# Mutating a minibinder against a Rhodococcus response regulator

The target is a putative two-component response regulator from Rhodococcus, possibly one domain of it: MNYPTDHRAVPATVLVAAPDFESPFIARLRAADLNVKTGQAVPIQLSADSPDLVVLDARSPAVDGLRIVRALRAAESVPGIVVMGQFSPRDDNHTCAYFEAGVDDVIGDPVCAEEAVARVRALLRRIRASRVPTQPTTFEAISLSIVCTTVQMQDVRIRLTRTETDLLVVLAKNADRVVSRGQLLQTVWGFPTEAKNNVLNTCIYTLRRKLESHGAPHLIHTVRGVGFSLRTR

The starting design is an 84-residue minibinder: SEIEEILEGVKEIIDKAEDEEIKRKLEEQYRKLKKDPKGLFSLKVTLMNIIAEADGDDMNETEKEVLKMLKELLERVEEVLAQQ

Predicted complex (target, then binder):
């Protein structure tokens, strides 16, 4: 029994690493035409049959999600990582630690399943699109170049997540101009331009911190109420 | 205590800040942290988001001082969280 394959819509593969495989979230991902696998997110197992994205369900305290994320990033085995966790005032410092460990997004309770699936799909689109070889993106004012997820500045190499990379690329391609919050949300995350969430600010903070801790000047400027701009002044 | 020190830092910023959105966010975090020390993680995320928005061009002297206070408070929050 062979089905015709739609060559225009090869499904992306998402590994959902969760303690409970009967999650309604998994069912919704499958309904969104994604190839969903379940199992453990172990770097050795992933290197031979790597998914496009890992969704790590770290809402249970039994899950050592930070250790898993750090292992995945150290092995560079997965293009994207999204973590589902408890991001309320009663949580420990997991939210911040996950971003510092290199996740691309965090999904906390309560968020509706449609938003969660939309975030996963948006990240997948960017990951899949970036597999085509491209020329470096440059910001010549300080001899900065971006290749894949690596920023080169003089003698320094800075590793970014996919989401941080996409954000910096958009800003660099629009250097010295303001890119609106709505445009950044749509371009980098695929959200509607009127979407209301804090993922952009978190990514801006983390990206600034990575660049500045490696000796960059203050490059990413906030234009309050409007957006952000990459410039030296 | 360390939490009381952080609460004082939050209150100092609330008193100094001119931006009503910054005040509102920090007042909410102050109340949460005062009730439950685990609110410290929510404060960290809130500070990250405020700093990203506030660190812009054409800041007056008060805004520059508030931004410096926000960054210092975040460093202190990170230190306390690392000890736990």
């Amino acid at each position: 029994m062979n089905y015709p394959t739609d060559h225009r819509a090869v499904p992306a593969t998402v590994l959902v690493a969760a303690p409970d495989f009967e999650s309604p979230f998994i069912a919704r991902l499958r309904a969104a035409d994604l190839n969903v696998k379940t199992g453990q997110a172990v770097p050795i197992q992933l290197s031979a049959d790597s998914p496009d994205l890992v969704v790590l369900d770290a809402r249970s305290p039994a899950v050592d999600g930070l250790r898993i994320v750090r292992a995945l990033r150290a092995a560079e085995s997965v293009p994207g990582i999204v973590v589902m966790g408890q991001f309320s005032p009663r949580d420990d410092n997991h939210t911040c630690a996950y971003f510092e460990a290199g996740v691309d997004d965090v999904i906390g309770d309560p968020v509706c399943a449609e938003e969660a699936v939309a975030r996963v799909r948006a990240l997948l689109r960017r990951i899949r699109a970036s597999r085509v070889p491209t020329q470096p993106t440059t910001f010549e004012a300080i001899s900065l170049s971006i290749v894949c997820t690596t920023v080169q500045m003089q003698d320094v190499r800075i590793r970014l997540t996919r989401t941080e990379t996409d954000l910096l690329v958009v800003l660099a391609k629009n250097a010295d101009r303001v890119v609106s919050r709505g445009q950044l949300l749509q371009t980098v995350w695929g959200f509607p331009t009127e979407a209301k969430n804090n993922v952009l600010n978190t990514c801006i903070y983390t990206l600034r911190r990575k660049l500045e801790s490696h000796g960059a000047p203050h490059l990413i400027h906030t234009v309050r109420g409007v957006g952000f701009s990459l410039r030296t002044r | 205590s360390e939490i009381e020190e952080i609460l004082e830092g939050v209150k100092e910023i609330i008193d100094k800040a001119e931006d009503e959105e910054i005040k509102r966010k920090l007042e909410e975090q102050y109340r949460k942290l005062k009730k439950d020390p685990k609110g410290l993680f929510s404060l960290k995320v809130t500070l990250m988001n405020i700093i990203a928005e506030a660190d812009g061009d054409d800041m007056n002297e008060t805004e520059k001082e508030v931004l410096k206070m926000l960054k210092e408070l975040l460093e202190r929050v990170e230190e306390v969280l690392a000890q736990q």

The binder lays its third helix across two helical patches of the target, one bearing N93, C96 and E100, the other N198, N201, T202 and Y205. The loop after that helix reaches the target strand carrying H221 and T222, and target arginines R181, R208, R209, R224 and R231 ring the site. All structures and outcomes here are computed, with nothing measured in the lab.

1. D55Y changes a binder loop aspartate that makes backbone hydrogen bonds with target R208 and T222. Predicted affinity is lower. The tyrosine rests against R208 and H218, hydrogen-bonds to E212 and still bonds to T222, but loses the bond to R208. A small acid probably suits this basic corner better than a ring.

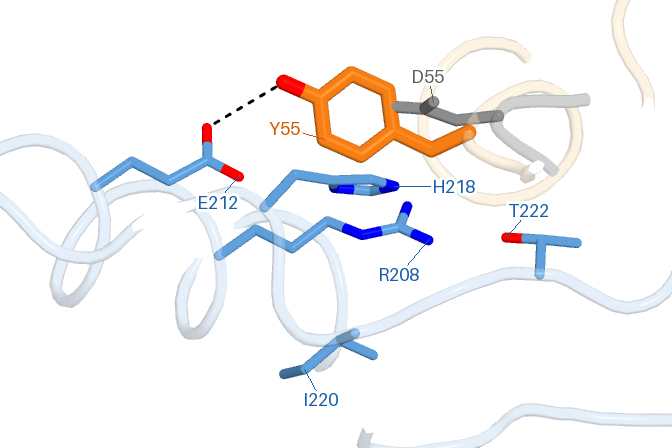
D55Y near target R208, E212, H218 and T222, with the old side chain gray, the new one orange and target residues blue. Throughout, dashed lines are the polar contacts of just the one model drawn; the text goes by what most predictions agree on, which may be fewer bonds.

2. M48F alters a helix 3 methionine lying against target C96 and Y205. The candidate ranks far worse and yields no reliable bound model. A rigid ring may not fit the central space that flexible methionine can thread into.

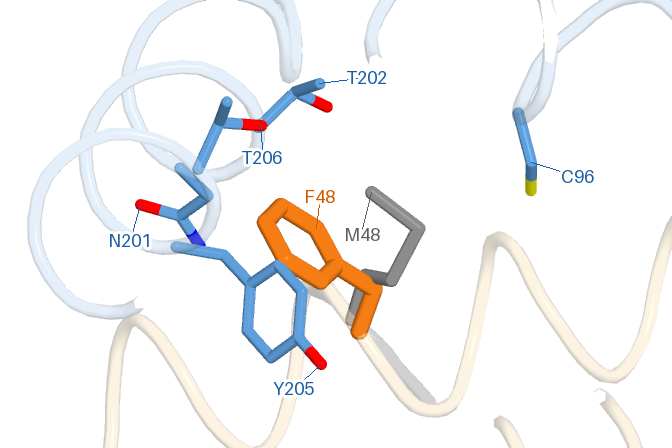
M48F, laid onto the earlier design's pose, with target C96, T202 and Y205.

3. E78A shortens a helix 4 glutamate that forms a salt bridge with target R209 but also sits near the like charge of E100. The mutation is predicted to be deleterious. Alanine makes no lasting target contact, suggesting that the bridge is worth more than the repulsion costs.

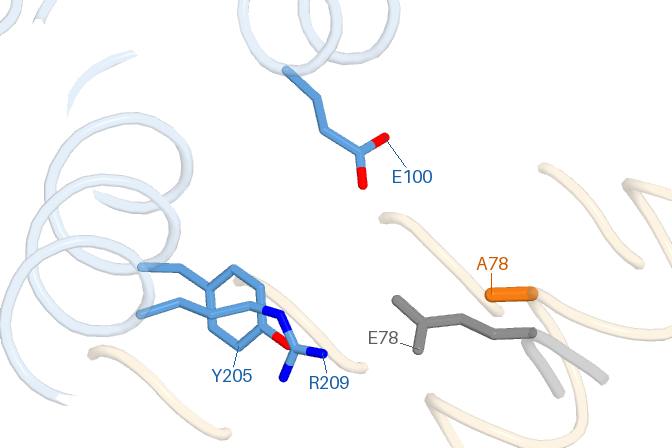
E78A with target E100, Y205 and R209.

4. F41L replaces a helix 3 phenylalanine that leans on target N93. This candidate ranks better and becomes the running best. Leucine only grazes A97, while binder A54 gains a backbone hydrogen bond to target R224. The local contacts do not explain the gain, though shedding the ring may let the helix settle.

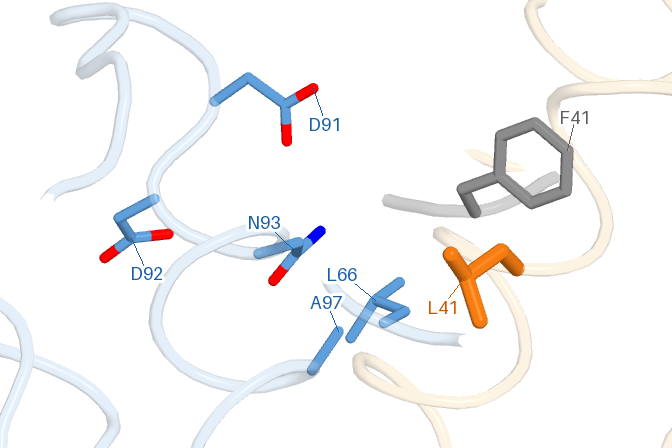
F41L with target D91, N93 and A97.

5. V45M, one turn along, lengthens a valine touching target N93 and C96. Predicted affinity is higher, and M45 joins L41 in the running best. Methionine keeps both contacts and reaches A97, while binder S42 and T46 gain hydrogen bonds to N93. The longer, unbranched chain seems to cover this patch more fully.

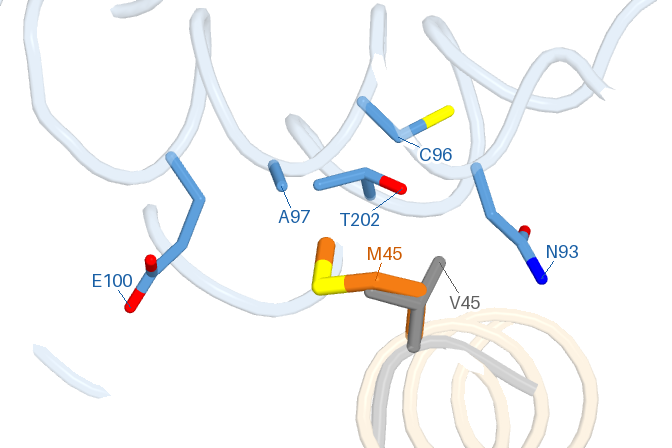
V45M with target N93, C96 and A97.

6. M48I+N49A changes two neighbors in helix 3. M48 now touches target E100 and Y205, while N49 contacts N198 and hydrogen-bonds with N201 and T202. The pair is predicted to be neutral and is not kept. Isoleucine meets T202 and Y205, and alanine retains the N198 contact and the backbone bond to N201. The bond to T202 goes, as do those from binder S42 and T46 to N93. Gains and losses may cancel, but the two effects cannot be separated.

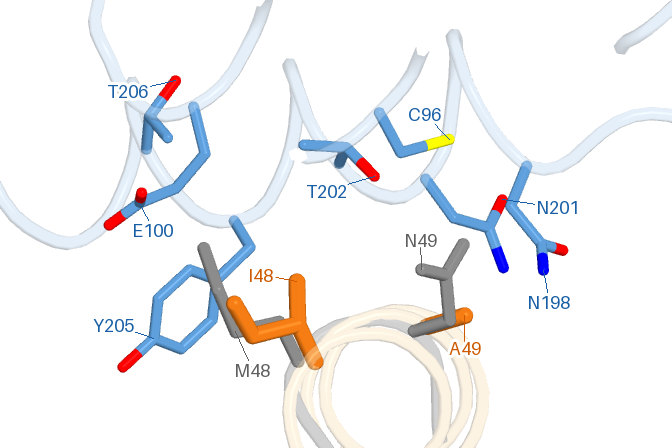
M48I+N49A with target N198, N201, T202 and Y205.

7. E78Y puts an aromatic ring in place of the glutamate paired with target R209. It ranks worse than the running best. Tyrosine lies against Y205 and R209, and binder E75 picks up a salt bridge to the arginine. Apparently neither makes up for the acid at 78.

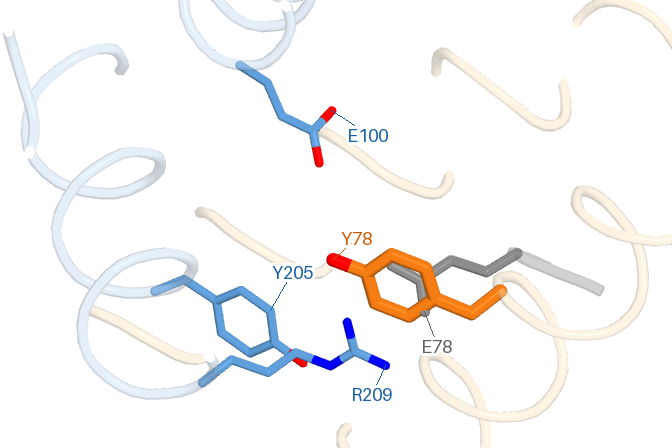
E78Y with target Y205 and R209.

8. A54I+E78D enlarges the helix 3 alanine that has a backbone bond to target R224 and shortens the acid facing R209. Together they are predicted to be damaging. Aspartate keeps the salt bridge, isoleucine presses against R224 without the hydrogen bond, and binder N49 loses its bond to target T202. Either mutation, or both, could be responsible.

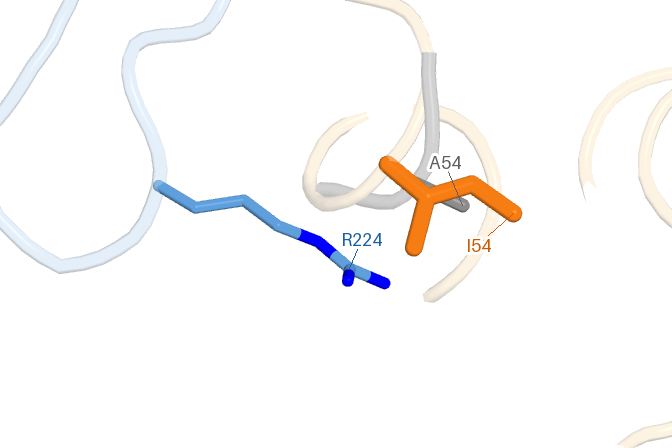
The A54I mutation with target R224.

9. E53Q removes the charge from a helix 3 glutamate that forms a salt bridge with target R181. Predicted affinity is lower. Glutamine still hydrogen-bonds to R181, but the bonds from binder N49 to T202 and from A54 to R224 disappear. Since the two side chains are nearly the same shape, the charge is probably what matters.

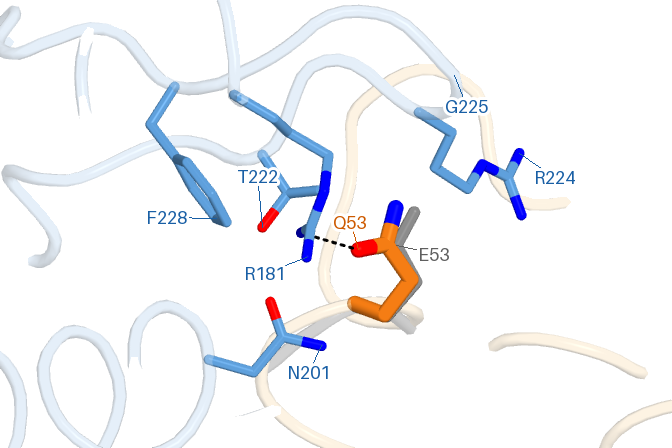
E53Q with target R181, N201 and R224.

10. N49Q+E63D lengthens the amide that contacts target N198, N201 and T202, and shortens a helix 4 acid paired with R224. The combination is predicted to be advantageous, and both mutations enter the running best. Glutamine keeps the old partners and adds a hydrogen bond to N93, linking the two helical patches, while binder A52 gains contact with Y205. D63 only brushes R224. The glutamine's reach is an appealing explanation, but this candidate alone cannot assign the credit.

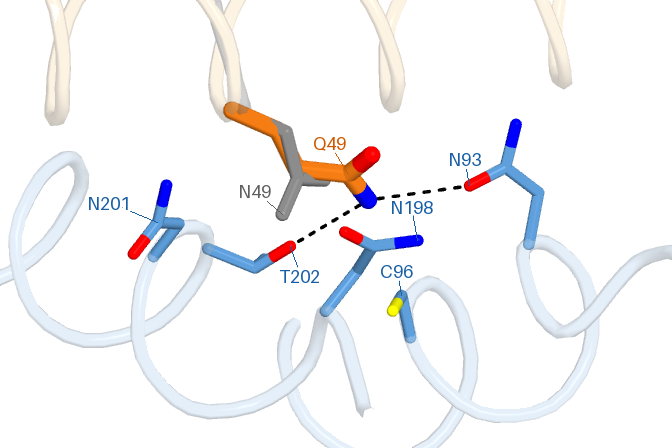
The N49Q mutation with target N93, N198, N201 and T202.

11. A52L enlarges a helix 3 alanine nestled against target N201, I204 and Y205, with backbone bonds to R208 and T222. Predicted affinity is much lower. Leucine reaches F228, but the backbone bond to R208 is lost. At the far end of the interface, binder S42 and T46 let go of N93, and K32 loses a salt bridge to target D91. The extra bulk probably levers the helix out of position.

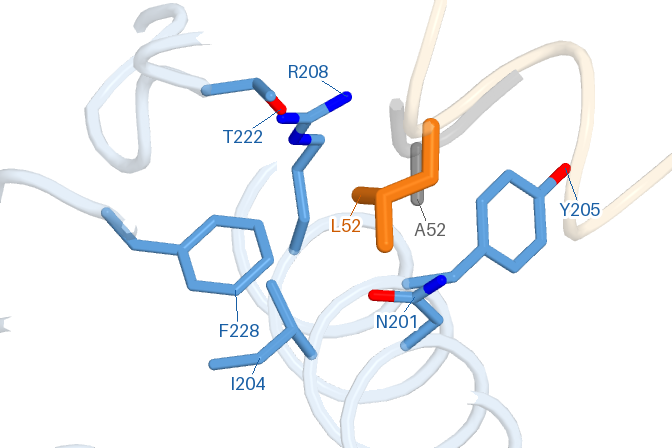
A52L with target N201, I204, Y205 and F228.

12. D58Y changes a loop aspartate that only skims target R224. The mutation is predicted to be tolerated, with no clear gain, and is left behind. Tyrosine finds no steady partner, as expected of a position at the edge of the interface.

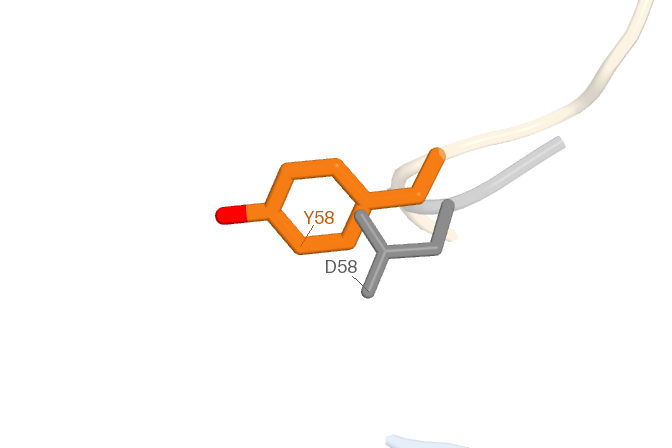
D58Y, with no target residue close enough to be drawn.

13. A54P substitutes proline for the alanine that makes a backbone bond with target R224. The mutation is predicted to be strongly deleterious, and no trustworthy complex emerges. Proline lacks an amide hydrogen and restricts the backbone, so it likely distorts the end of helix 3, where several polar contacts cluster.

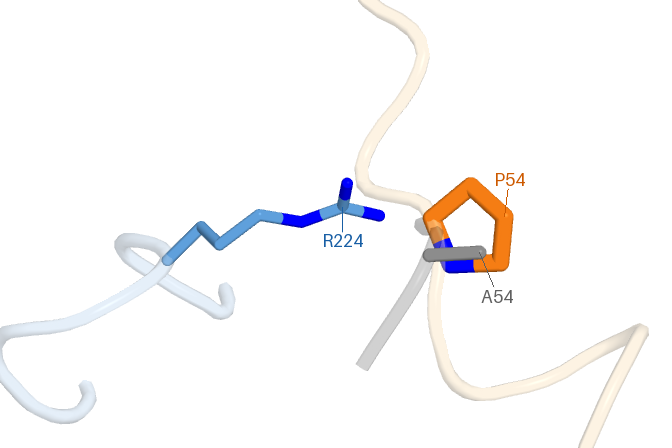
A54P with target R224.

14. D57Q replaces a loop aspartate that hydrogen-bonds to target H221 and forms a salt bridge with R231. This candidate ranks far worse. Glutamine loses both partners and lies against T222 and R224 instead, while the backbone bonds of binder Q49 to N201 and A54 to R224 also go. The short acid appears to anchor the loop, and with it the adjoining helix.

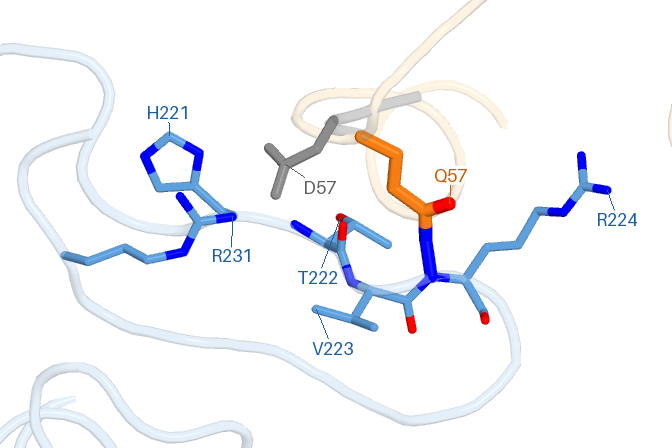
D57Q with target H221, T222, R224 and R231.

15. Q49N restores the original asparagine while keeping D63, replacing the glutamine that hydrogen-bonds to target N93 and T202. Predicted affinity is lower. Asparagine bonds to N198 and N201 but reaches neither N93 nor T202. This isolates position 49 and supports crediting the glutamine for the gain in candidate 10.

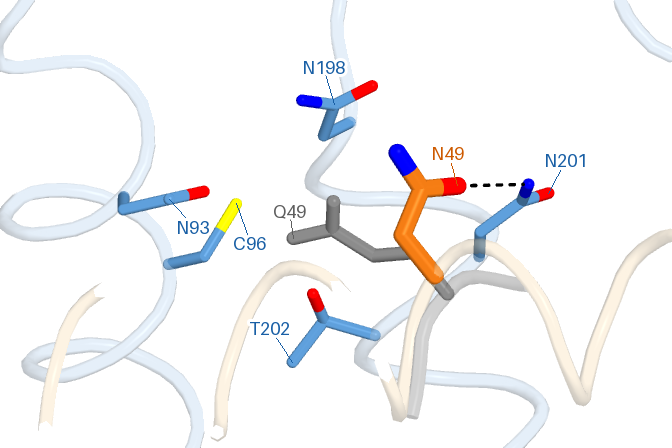
Q49N with target N93, N198, N201 and T202.

16. E53R reverses the charge of the glutamate that pairs with target R181 and hydrogen-bonds to the backbone of G225. The change is predicted to be severely damaging, leaving no dependable binding mode. A long cation beside R181 would be repelled, which fits the smaller penalty for neutral glutamine.

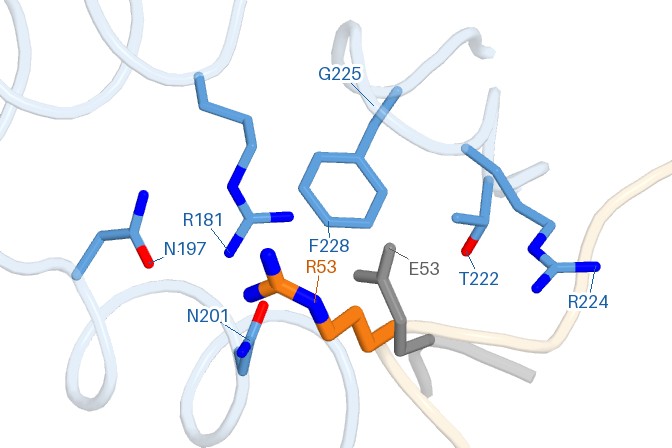
E53R with target R181, R224 and G225.

17. M59P changes a loop methionine that makes only glancing contact with target R224. It ranks about the same as the running best and is not adopted. Proline has no persistent target contact, and this peripheral stretch of loop seems able to absorb its rigidity.

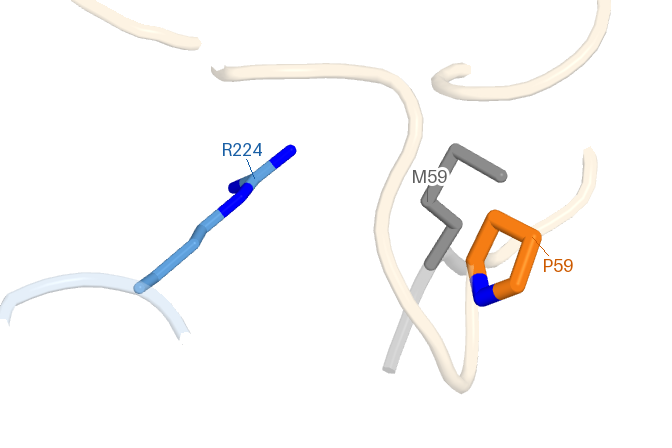
M59P with target R224.

The best design overall is candidate 10, which carries F41L+V45M+N49Q+E63D and ranks far better than the start, with a confidently predicted interface: SEIEEILEGVKEIIDKAEDEEIKRKLEEQYRKLKKDPKGLLSLKMTLMQIIAEADGDDMNETDKEVLKMLKELLERVEEVLAQQ

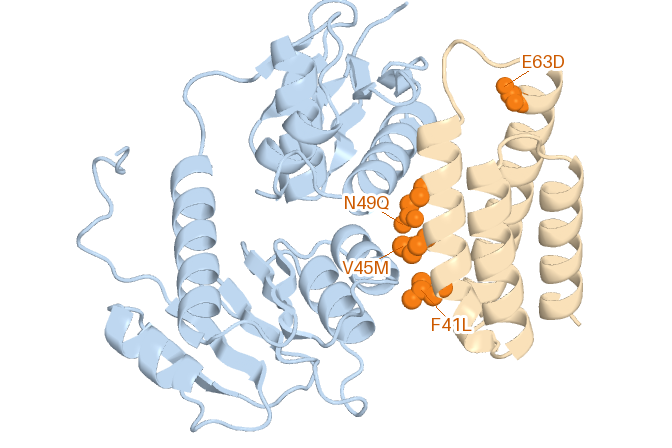
The final complex, with the target pale blue, the binder pale orange and side chains that differ from the start as orange spheres.

Against this target, the predictions favor a closely seated helix with aliphatic side chains on its inner face. That means leucine over phenylalanine at binder position 41, methionine at 45 to cover target N93, C96 and A97, and methionine at 48 against Y205, with isoleucine tolerated there in a double mutant. Glutamine is preferred to asparagine at 49, where it spans target N93 and T202. Alanine is favored at 52 and 54, probably because it lets the backbone approach R208, T222 and R224.

Around this core, the predictions favor acids facing the target's arginines: binder E53 for R181, D57 for R231 and H221, E78 for R209, and D55 near R208. Binder positions 58 and 59 look permissive, and the final design does without a salt bridge at 63. The changes to avoid are rings at 48, 55 or 78, bulk at 52, proline at 54, and neutralizing or reversing the anchoring charges, even when the replacement makes new contacts.